# Designing a minibinder for a bacterial YdhG-like domain-containing protein

Target sequence: MEEENSPSQLIDARIEELNDWRGGTLALVRKLIKEADPDVVEEWKWRGVPVWSHAGIICTGETYKSVVKLTFAKGASLEDPASLFNSSLEGNTRRAIDIHEGEKIDEEALKGLIRAAMALNLSTRAGRSQKRSKSA

Starting binder sequence: GLSEEEIIAEGRRAFFEKVEKVREIEDIEDDKLRDKKLNKYYDAYPGFHEELLNLMTDEAVQREYRRYQKEKKQ

This is the structural model for those sequences.
């Protein structure tokens, strides 16, 4: 069975496999990410975690027993005017949004964070490319 | 000069050692403890979280990692 499942197909399967509110929540988050960034790339981390990327990692979508968690690897560098980050607040760079059952998502604020993360990646990618192309 | 292949191999081994540590932390069931340990680890190695995600979605890199695990188990 060497059939290749794309990351998007694996995310579809995870949403269906989550047989409770977490499936619906993950599906909504995914939809909002794609609306914020129509060019976003879906990836699947080796331990079964959805990843959304554009010029680098935007965020990951972990599902735990009581929480759907969006983790932003460079979240501390993002403006968060709606105070969406509510987890990993003690980290130097990482921030997360823990979403619990029944909680409403501030859709426009989340899209704003996604766009800010993409913009940071693009800025960082340009600087990193310049450093890597320096020779002699 | 220095062997480019030797520098790359040492870098890949160092990367996999960190991946194994993150894997151990990710297996912690307690949400608060896991988050605390992950933040502490990634704070000690700036940029590693993004590097891990970028590299470990590649099947060829995953096969290298499994080979590394097998050799270290010796």
């Amino acid at each position: 069975m060497e059939e290749e499942n794309s990351p998007s197909q694996l995310i579809d399967a995870r949403i269906e496999e989550l047989n409770d509110w977490r499936g619906g929540t993950l599906a909504l988050v995914r939809k909002l990410i794609k609306e914020a960034d129509p060019d976003v790339v879906e990836e699947w981390k080796w331990r079964g975690v959805p990843v959304w990327s554009h010029a680098g990692i935007i965020c990951t979508g972990e599902t735990y027993k009581s929480v759907v968690k969006l983790t932003f690897a460079k979240g501390a560098s993002l403006e968060d005017p709606a105070s969406l980050f509510n987890s990993s607040l003690e980290g130097n760079t990482r921030r997360a949004i823990d979403i619990h059952e029944g909680e409403k998502i501030d859709e426009e604020a989340l899209k704003g964070l996604i766009r800010a993360a993409m913009a940071l990646n693009l800025s960082t990618r340009a600087g990193r490319s310049q450093k890597r192309s320096k020779s002699a | 000069g220095l062997s480019e292949e030797e520098i790359i191999a040492e870098g890949r081994r160092a990367f996999f050692e960190k991946v194994e540590k993150v894997r151990e932390i990710e297996d912690i069931e307690d949400d608060k403890l896991r988050d605390k340990k992950l933040n502490k680890y990634y704070d000690a190695y700036p940029g590693f979280h993004e590097e891990l995600l970028n590299l470990m979605t590649d099947e060829a890199v995953q096969r290298e990692y499994r080979r590394y695990q097998k050799e270290k188990k010796q």

Every structure and outcome described here is a computed prediction, not a laboratory measurement.

## Contacts along the binder's helices

Is the binder mutation H49I deleterious to binding?

Prediction: Yes, it is deleterious, and the starting sequence remains the working design. H49, on binder helix 3, rests against target A73 and R94. Isoleucine reaches the same residues, and binder E26 gains contact with target R47, so the contacts alone do not explain the decline. A flat ring may fit beside R94 better than a branched side chain does.

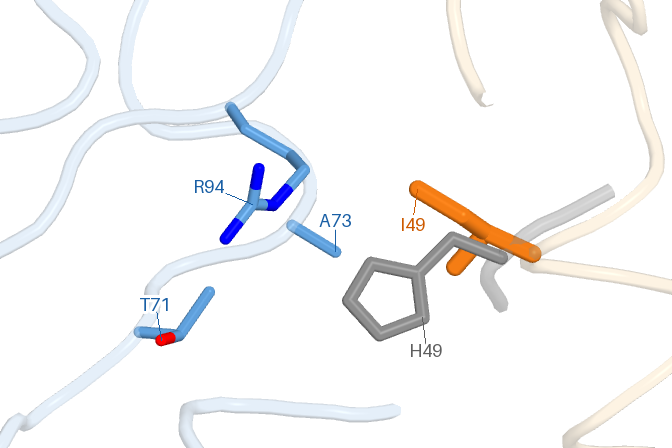
H49I is shown with the old side chain in gray, the new one in orange, and target T71, A73 and R94 in blue. Here and below, any dashes link polar atoms that lie close in one sampled model; some don't hold up in repeat predictions, and the text doesn't count them.

What is R34P+Y65F likely to do to binding?

Prediction: Likely diminish it greatly. Binder R34, on helix 2, lies against target Y64, and binder Y65, on helix 4, against target W46. The mutant cannot be placed reliably on the target. Proline can disrupt a helix, making it a likelier cause than the loss of tyrosine's hydroxyl, but this design does not separate them.

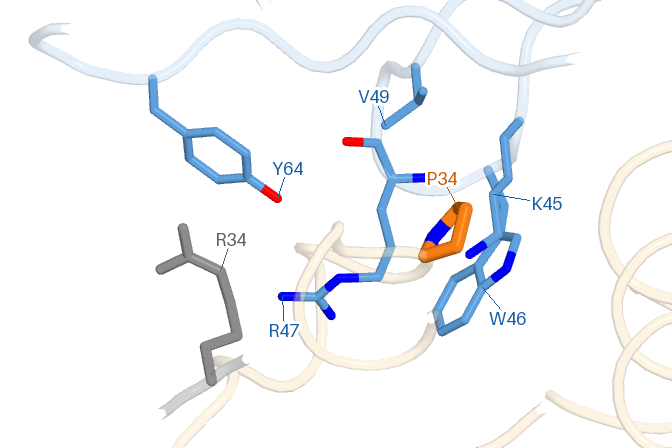
R34P is overlaid on the earlier pose, with target residues including W46, R47 and Y64.

How does binding shift, if at all, with D31V+D43F?

Prediction: It shifts sharply downward. On binder helix 2, D31 only grazes target Y64, while D43 sits against target G91 and N92 and hydrogen bonds to the N92 backbone. No dependable pose emerges for the mutant. Phenylalanine cannot make that bond and may crowd the loop, though the valine could also contribute.

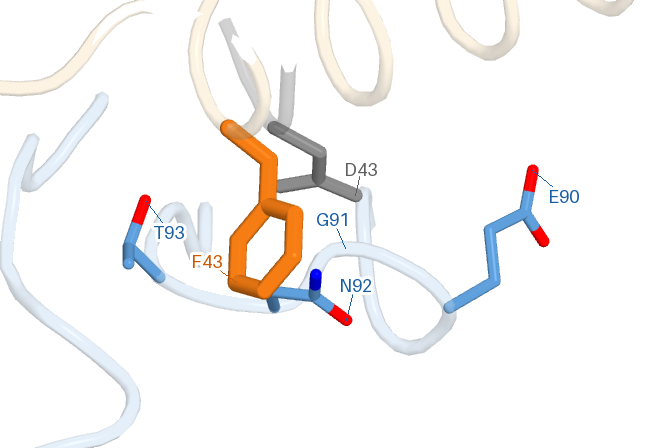
D43F is overlaid on the earlier pose beside target E90, G91, N92 and T93.

Would D31N+E50Q strengthen the binder's grip?

Prediction: No, binding stays roughly where it is, and neither mutation is kept. Binder N31 now meets target V67 and hydrogen bonds to target D98, an easier partner for a neutral amide than for another acid. On helix 3, however, E50Q gives up a salt bridge to target K74. The gain and loss may cancel, or both may be small.

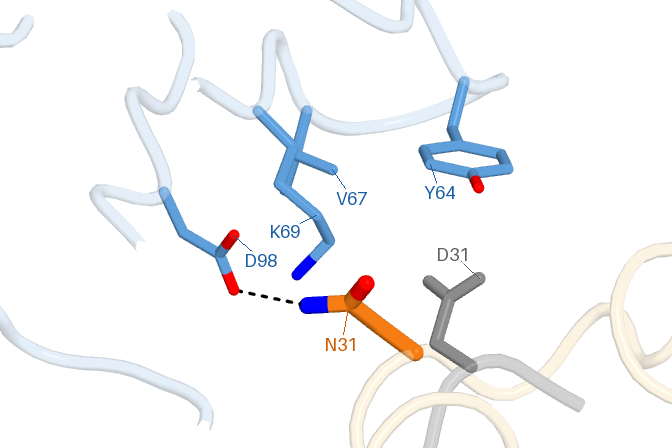
D31N is shown with target Y64, V67, K69 and D98.

What is the effect of D35S on binding?

Prediction: Neutral, so the working design is unchanged. Binder D35, on helix 2, forms a salt bridge with target K69 and a hydrogen bond with target S87, but sits near the like charge of target D98. Serine hydrogen bonds to K69 instead. Binder N39 also gains a bond to the target S88 backbone, while binder E50 loses its bridge to target K74. Relief from repulsion may offset the lost attraction.

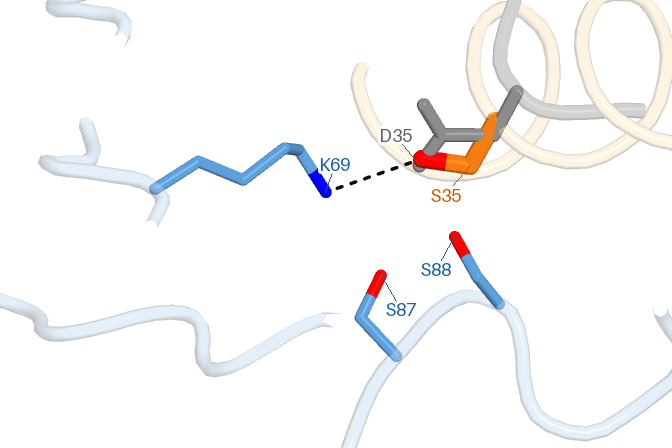
D35S is shown with target K69, S87 and S88.

## Helix 3 and the strands around target K45

Is it true that the T57V design binds more poorly than the working design?

Prediction: No, it binds more strongly, and T57V enters the working design. Binder T57 only brushes target E43 and K45, whereas valine settles against both and reaches target V51. Valine has nearly the shape of threonine, with a methyl in place of the hydroxyl. That probably suits a surface formed by V51 and the hydrocarbon portions of the charged side chains.

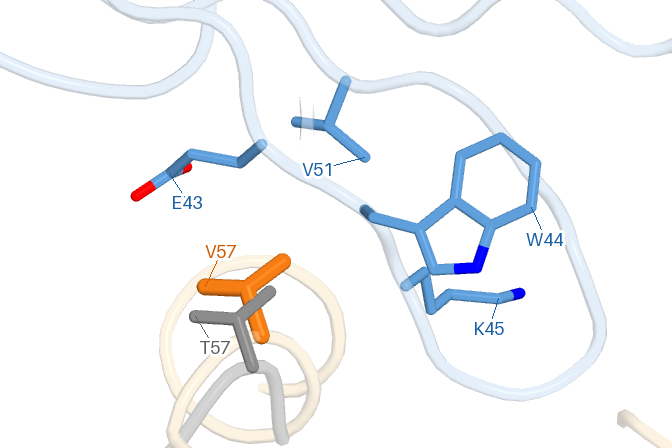
T57V is shown with target E43, W44, K45 and V51.

Is L53G deleterious to binding?

Prediction: Yes, severely. Binder L53 nestles against target K45, I57 and T60, while glycine makes only glancing contact with target E43. Binder E26 also loses its salt bridge to K45 and approaches the like charge of target E62. A new hydrogen bond from binder D31 to target S66 does not compensate. Removing leucine probably leaves a hollow, and glycine may loosen the helix too.

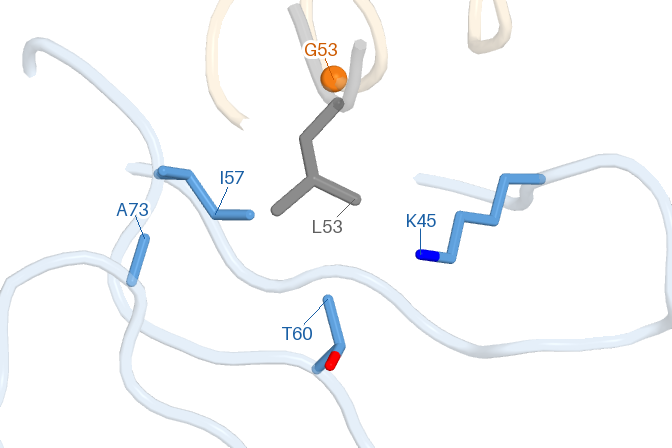
L53G is shown with target K45, I57, T60 and A73.

What is L52Y likely to do to binding?

Prediction: Likely little, so L52 stays. This binder leucine scarcely reaches target K45, whereas tyrosine lies against it and adds a hydrogen bond. Binder V57 gains contact with target W44, but binder D27 loses its salt bridge to target R47. A richer local contact need not improve the interface as a whole.

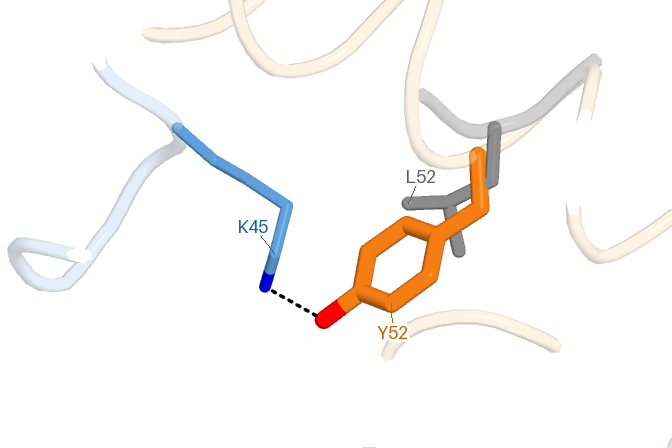
L52Y is shown with target K45.

## Around target R47 and R94

How does binding shift, if at all, with R23E+H49F?

Prediction: It shifts sharply upward, and both mutations join T57V in the working design. On helix 1, binder R23 touches target W46 and R47, placing positive charge beside positive charge. Glutamate keeps those contacts, forms a salt bridge with R47 and hydrogen bonds to W46.

On helix 3, F49 gives up the hydrogen bond that histidine makes to target R94 in the preceding working design, but still lies against target A73 and R94 and now reaches T71. Elsewhere, binder V22 meets W46, and binder E26 trades its bridge to target K45 for a hydrogen bond to target Y64. Charge matching and broader ring contact are both plausible causes, and neither mutation is tested alone.

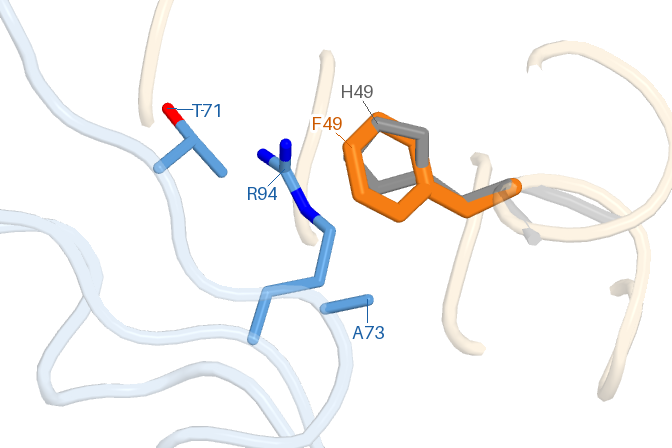
H49F is shown with target T71, A73 and R94.

Would Y42H strengthen the binder's grip?

Prediction: No, it weakens the grip greatly. At this helix 2 position, both tyrosine and histidine lie against target R94, so the local contact does not explain the drop. The larger tyrosine ring may be a better partner for arginine's flat, charged end. Among other shifts, binder V57 leaves target V51, and binder Q62 loses its hydrogen bond to the target W44 backbone.

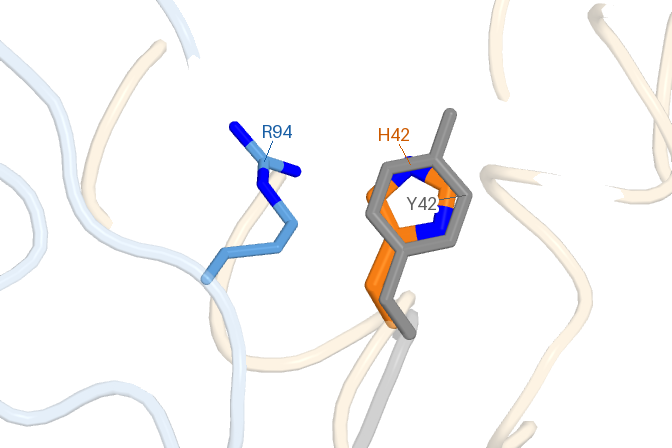
Y42H is shown with target R94.

What is the effect of D35E+E50D on binding?

Prediction: Negative, and strongly so. The longer binder E35 keeps the salt bridge to target K69, adds one to target R94, and hydrogen bonds to target S88 in place of S87. The shorter binder D50 loses its bridge to target K74. That bridge also disappears in earlier neutral designs, so suspicion leans toward D35E, although it is not isolated. Preserving charge does not guarantee preserving fit.

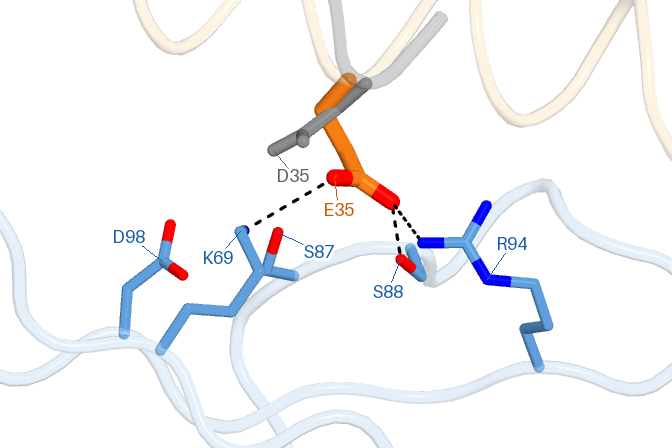
D35E is shown with target K69, S87, S88, R94 and D98.

## Helix 2 beside target Y64 and S88

Is it true that the D31F design binds more poorly than the working design?

Prediction: Yes, far more poorly. Binder D31 skims target Y64, S66 and V67, and phenylalanine presses against V67. Meanwhile, binder E26 and Q62 lose their hydrogen bonds to target Y64 and the W44 backbone, respectively, and binder V57 leaves target V51. Asparagine also reaches V67 in the neutral D31N+E50Q design, so the trouble may be a bulky ring nudging the binder out of alignment.

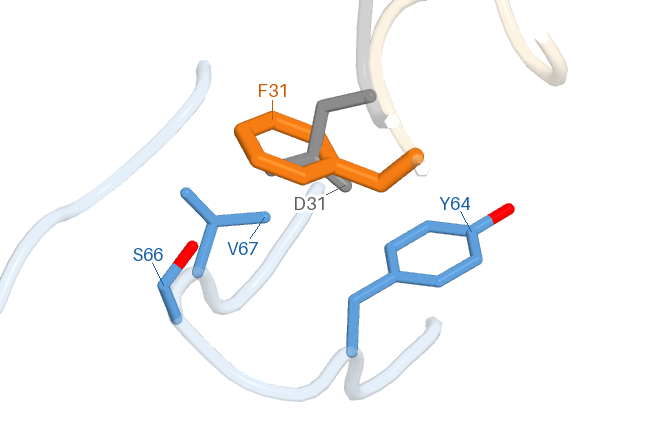
D31F is shown with target Y64, S66 and V67.

Is D31M+N39Q deleterious to binding?

Prediction: Yes, highly deleterious. Binder D31 is peripheral, but N39 fits against target S88 and G91 and hydrogen bonds to S88 and R94. The mutant's placement is too uncertain to read contacts from. Glutamine carries the same amide on a longer arm and may overshoot those partners, though methionine could share the blame.

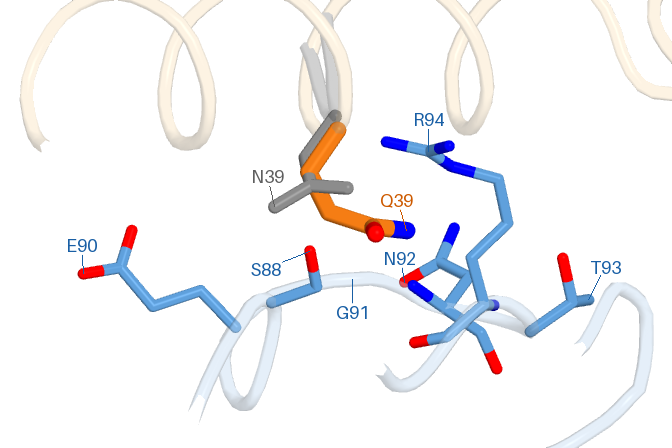
N39Q is overlaid on the earlier pose, with target residues including S88, G91 and R94.

What is N39S likely to do to binding?

Prediction: Likely diminish it greatly. This mutation alone leaves the binder without a trustworthy pose, which shows that the predictions are sensitive to position 39 itself. Serine is polar, but probably too short to link target S88 and R94 as asparagine does.

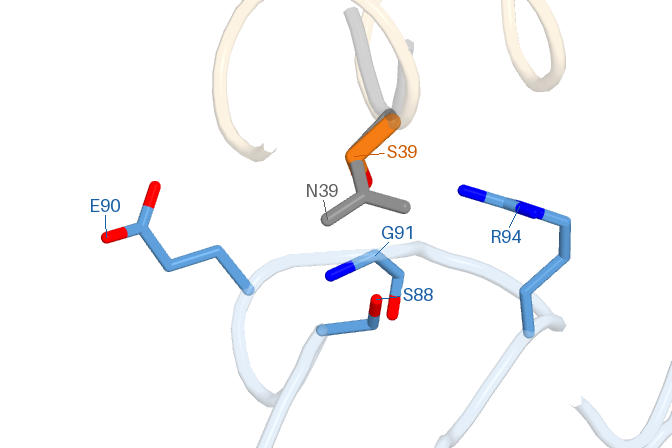
N39S is overlaid on the earlier pose beside target S88, E90, G91 and R94.

How does binding shift, if at all, with R34P+L52M?

Prediction: It shifts steeply downward. In the working design, binder R34 touches target Y64 and binder L52 touches target W46, but the mutant has no reliable bound arrangement. Both designs containing R34P fare this way, consistent with proline distorting helix 2, though each carries another mutation.

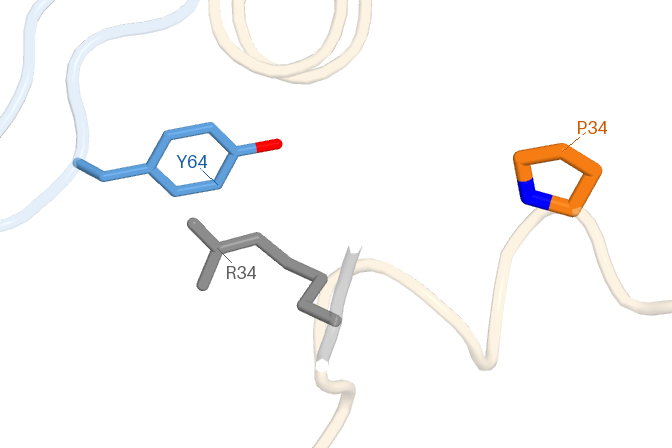
R34P is overlaid on the earlier pose beside target Y64.

## The target's S88 region and W46

Would N39L+Y65L strengthen the binder's grip?

Prediction: No, it weakens the grip severely. The binder adopts a different pose, in which neither leucine keeps a consistent contact. L39 cannot reproduce asparagine's hydrogen bonds to target S88 and R94, and L65 lacks the ring that tyrosine sets against target W46. Either loss could drive the change.

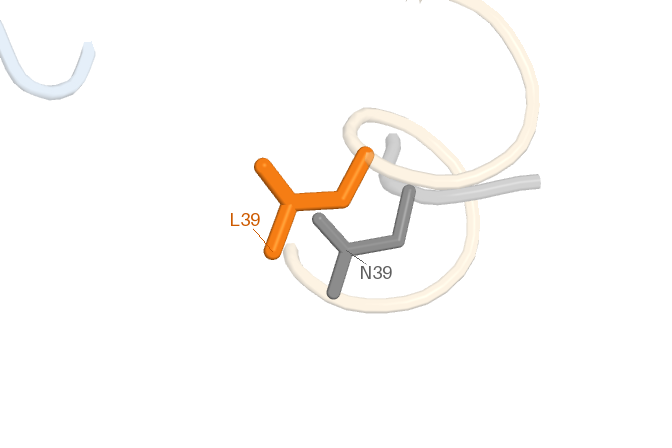
N39L is shown with the old binder overlaid on the new pose and no target residue near enough to draw.

What is the effect of D35T+N39I on binding?

Prediction: Negative, by a wide margin. These mutations remove the charge that binder D35 offers target K69 and the amide that binder N39 offers target S88 and R94, and no convincing pose results. Since D35S is tolerated earlier and every design replacing N39 fares poorly, isoleucine is the likelier cause. Both new side chains also branch near the backbone, which may destabilize helix 2.

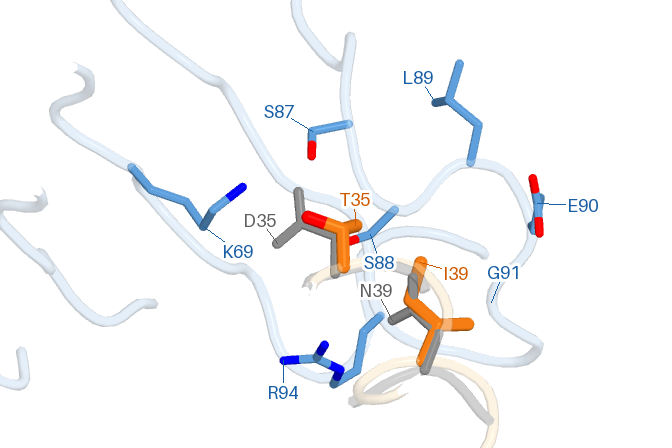
D35T+N39I is overlaid on the earlier pose, with target residues including K69, S87, S88 and R94.

Is it true that the M56L+Y65G design binds more poorly than the working design?

Prediction: Yes, much more poorly. Binder M56 and Y65 both lie against target W46, and the backbones of M56 and W46 share a hydrogen bond. Neither replacement holds a lasting contact. Binder E23 also loses its salt bridge to target R47, while binder D35 gains contacts with target S88. The enclosure around W46 probably opens, but the mutations' separate effects are unknown.

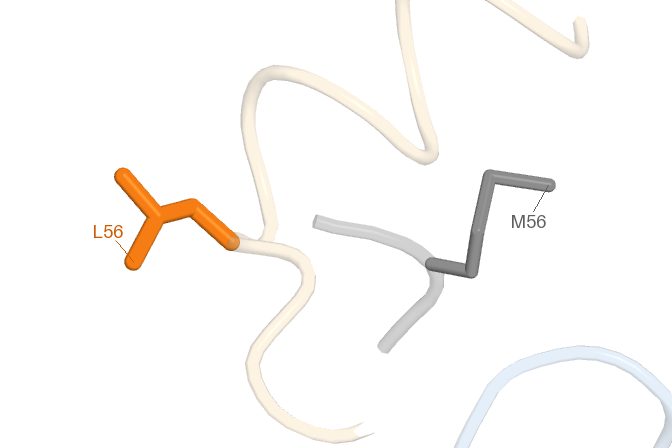
M56L is shown with the old binder overlaid on the new pose and no target residue within drawing range.

## The whole interface

The best design carries R23E+H49F+T57V and is predicted to bind far better than the starting binder, with a confidently modelled interface.

Final binder sequence: GLSEEEIIAEGRRAFFEKVEKVEEIEDIEDDKLRDKKLNKYYDAYPGFFEELLNLMVDEAVQREYRRYQKEKKQ

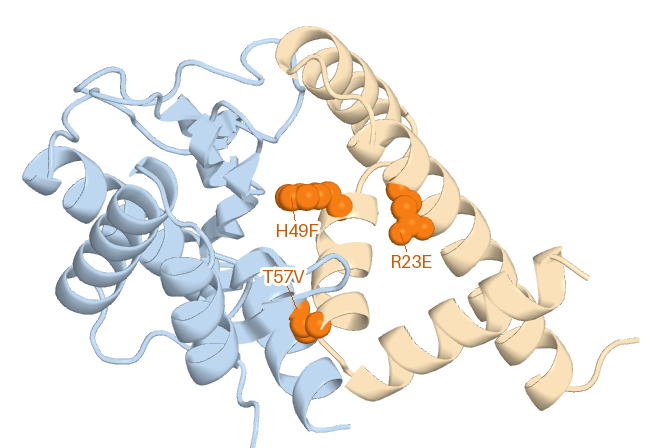
The final complex shows the target in pale blue, the binder in pale orange, and the side chains of R23E+H49F+T57V as orange spheres.

The predictions favor a binder that surrounds target W46 with nonpolar and aromatic side chains, here V19, V22, L52, M56 and Y65, and meets target R47 with acids at binder positions 23 and 27. Against the target's strands, they favor leucine's bulk at binder position 53 and valine over threonine at 57. Beside target R94, they favor the rings of binder Y42 and F49, although the benefits of F49 and E23 are seen only together.

Along the target loop from S87 to R94, the favored contacts are polar and closely fitted: asparagine at binder position 39, with aspartate retained at 43 and either aspartate or serine tolerated at 35. The predictions argue against replacing binder N39, shrinking Y42 or L53, and placing a bulky ring at 31. On the less direct evidence of paired mutations, they also discourage proline in helix 2, a longer acid at 35, and stripping side chains from around target W46.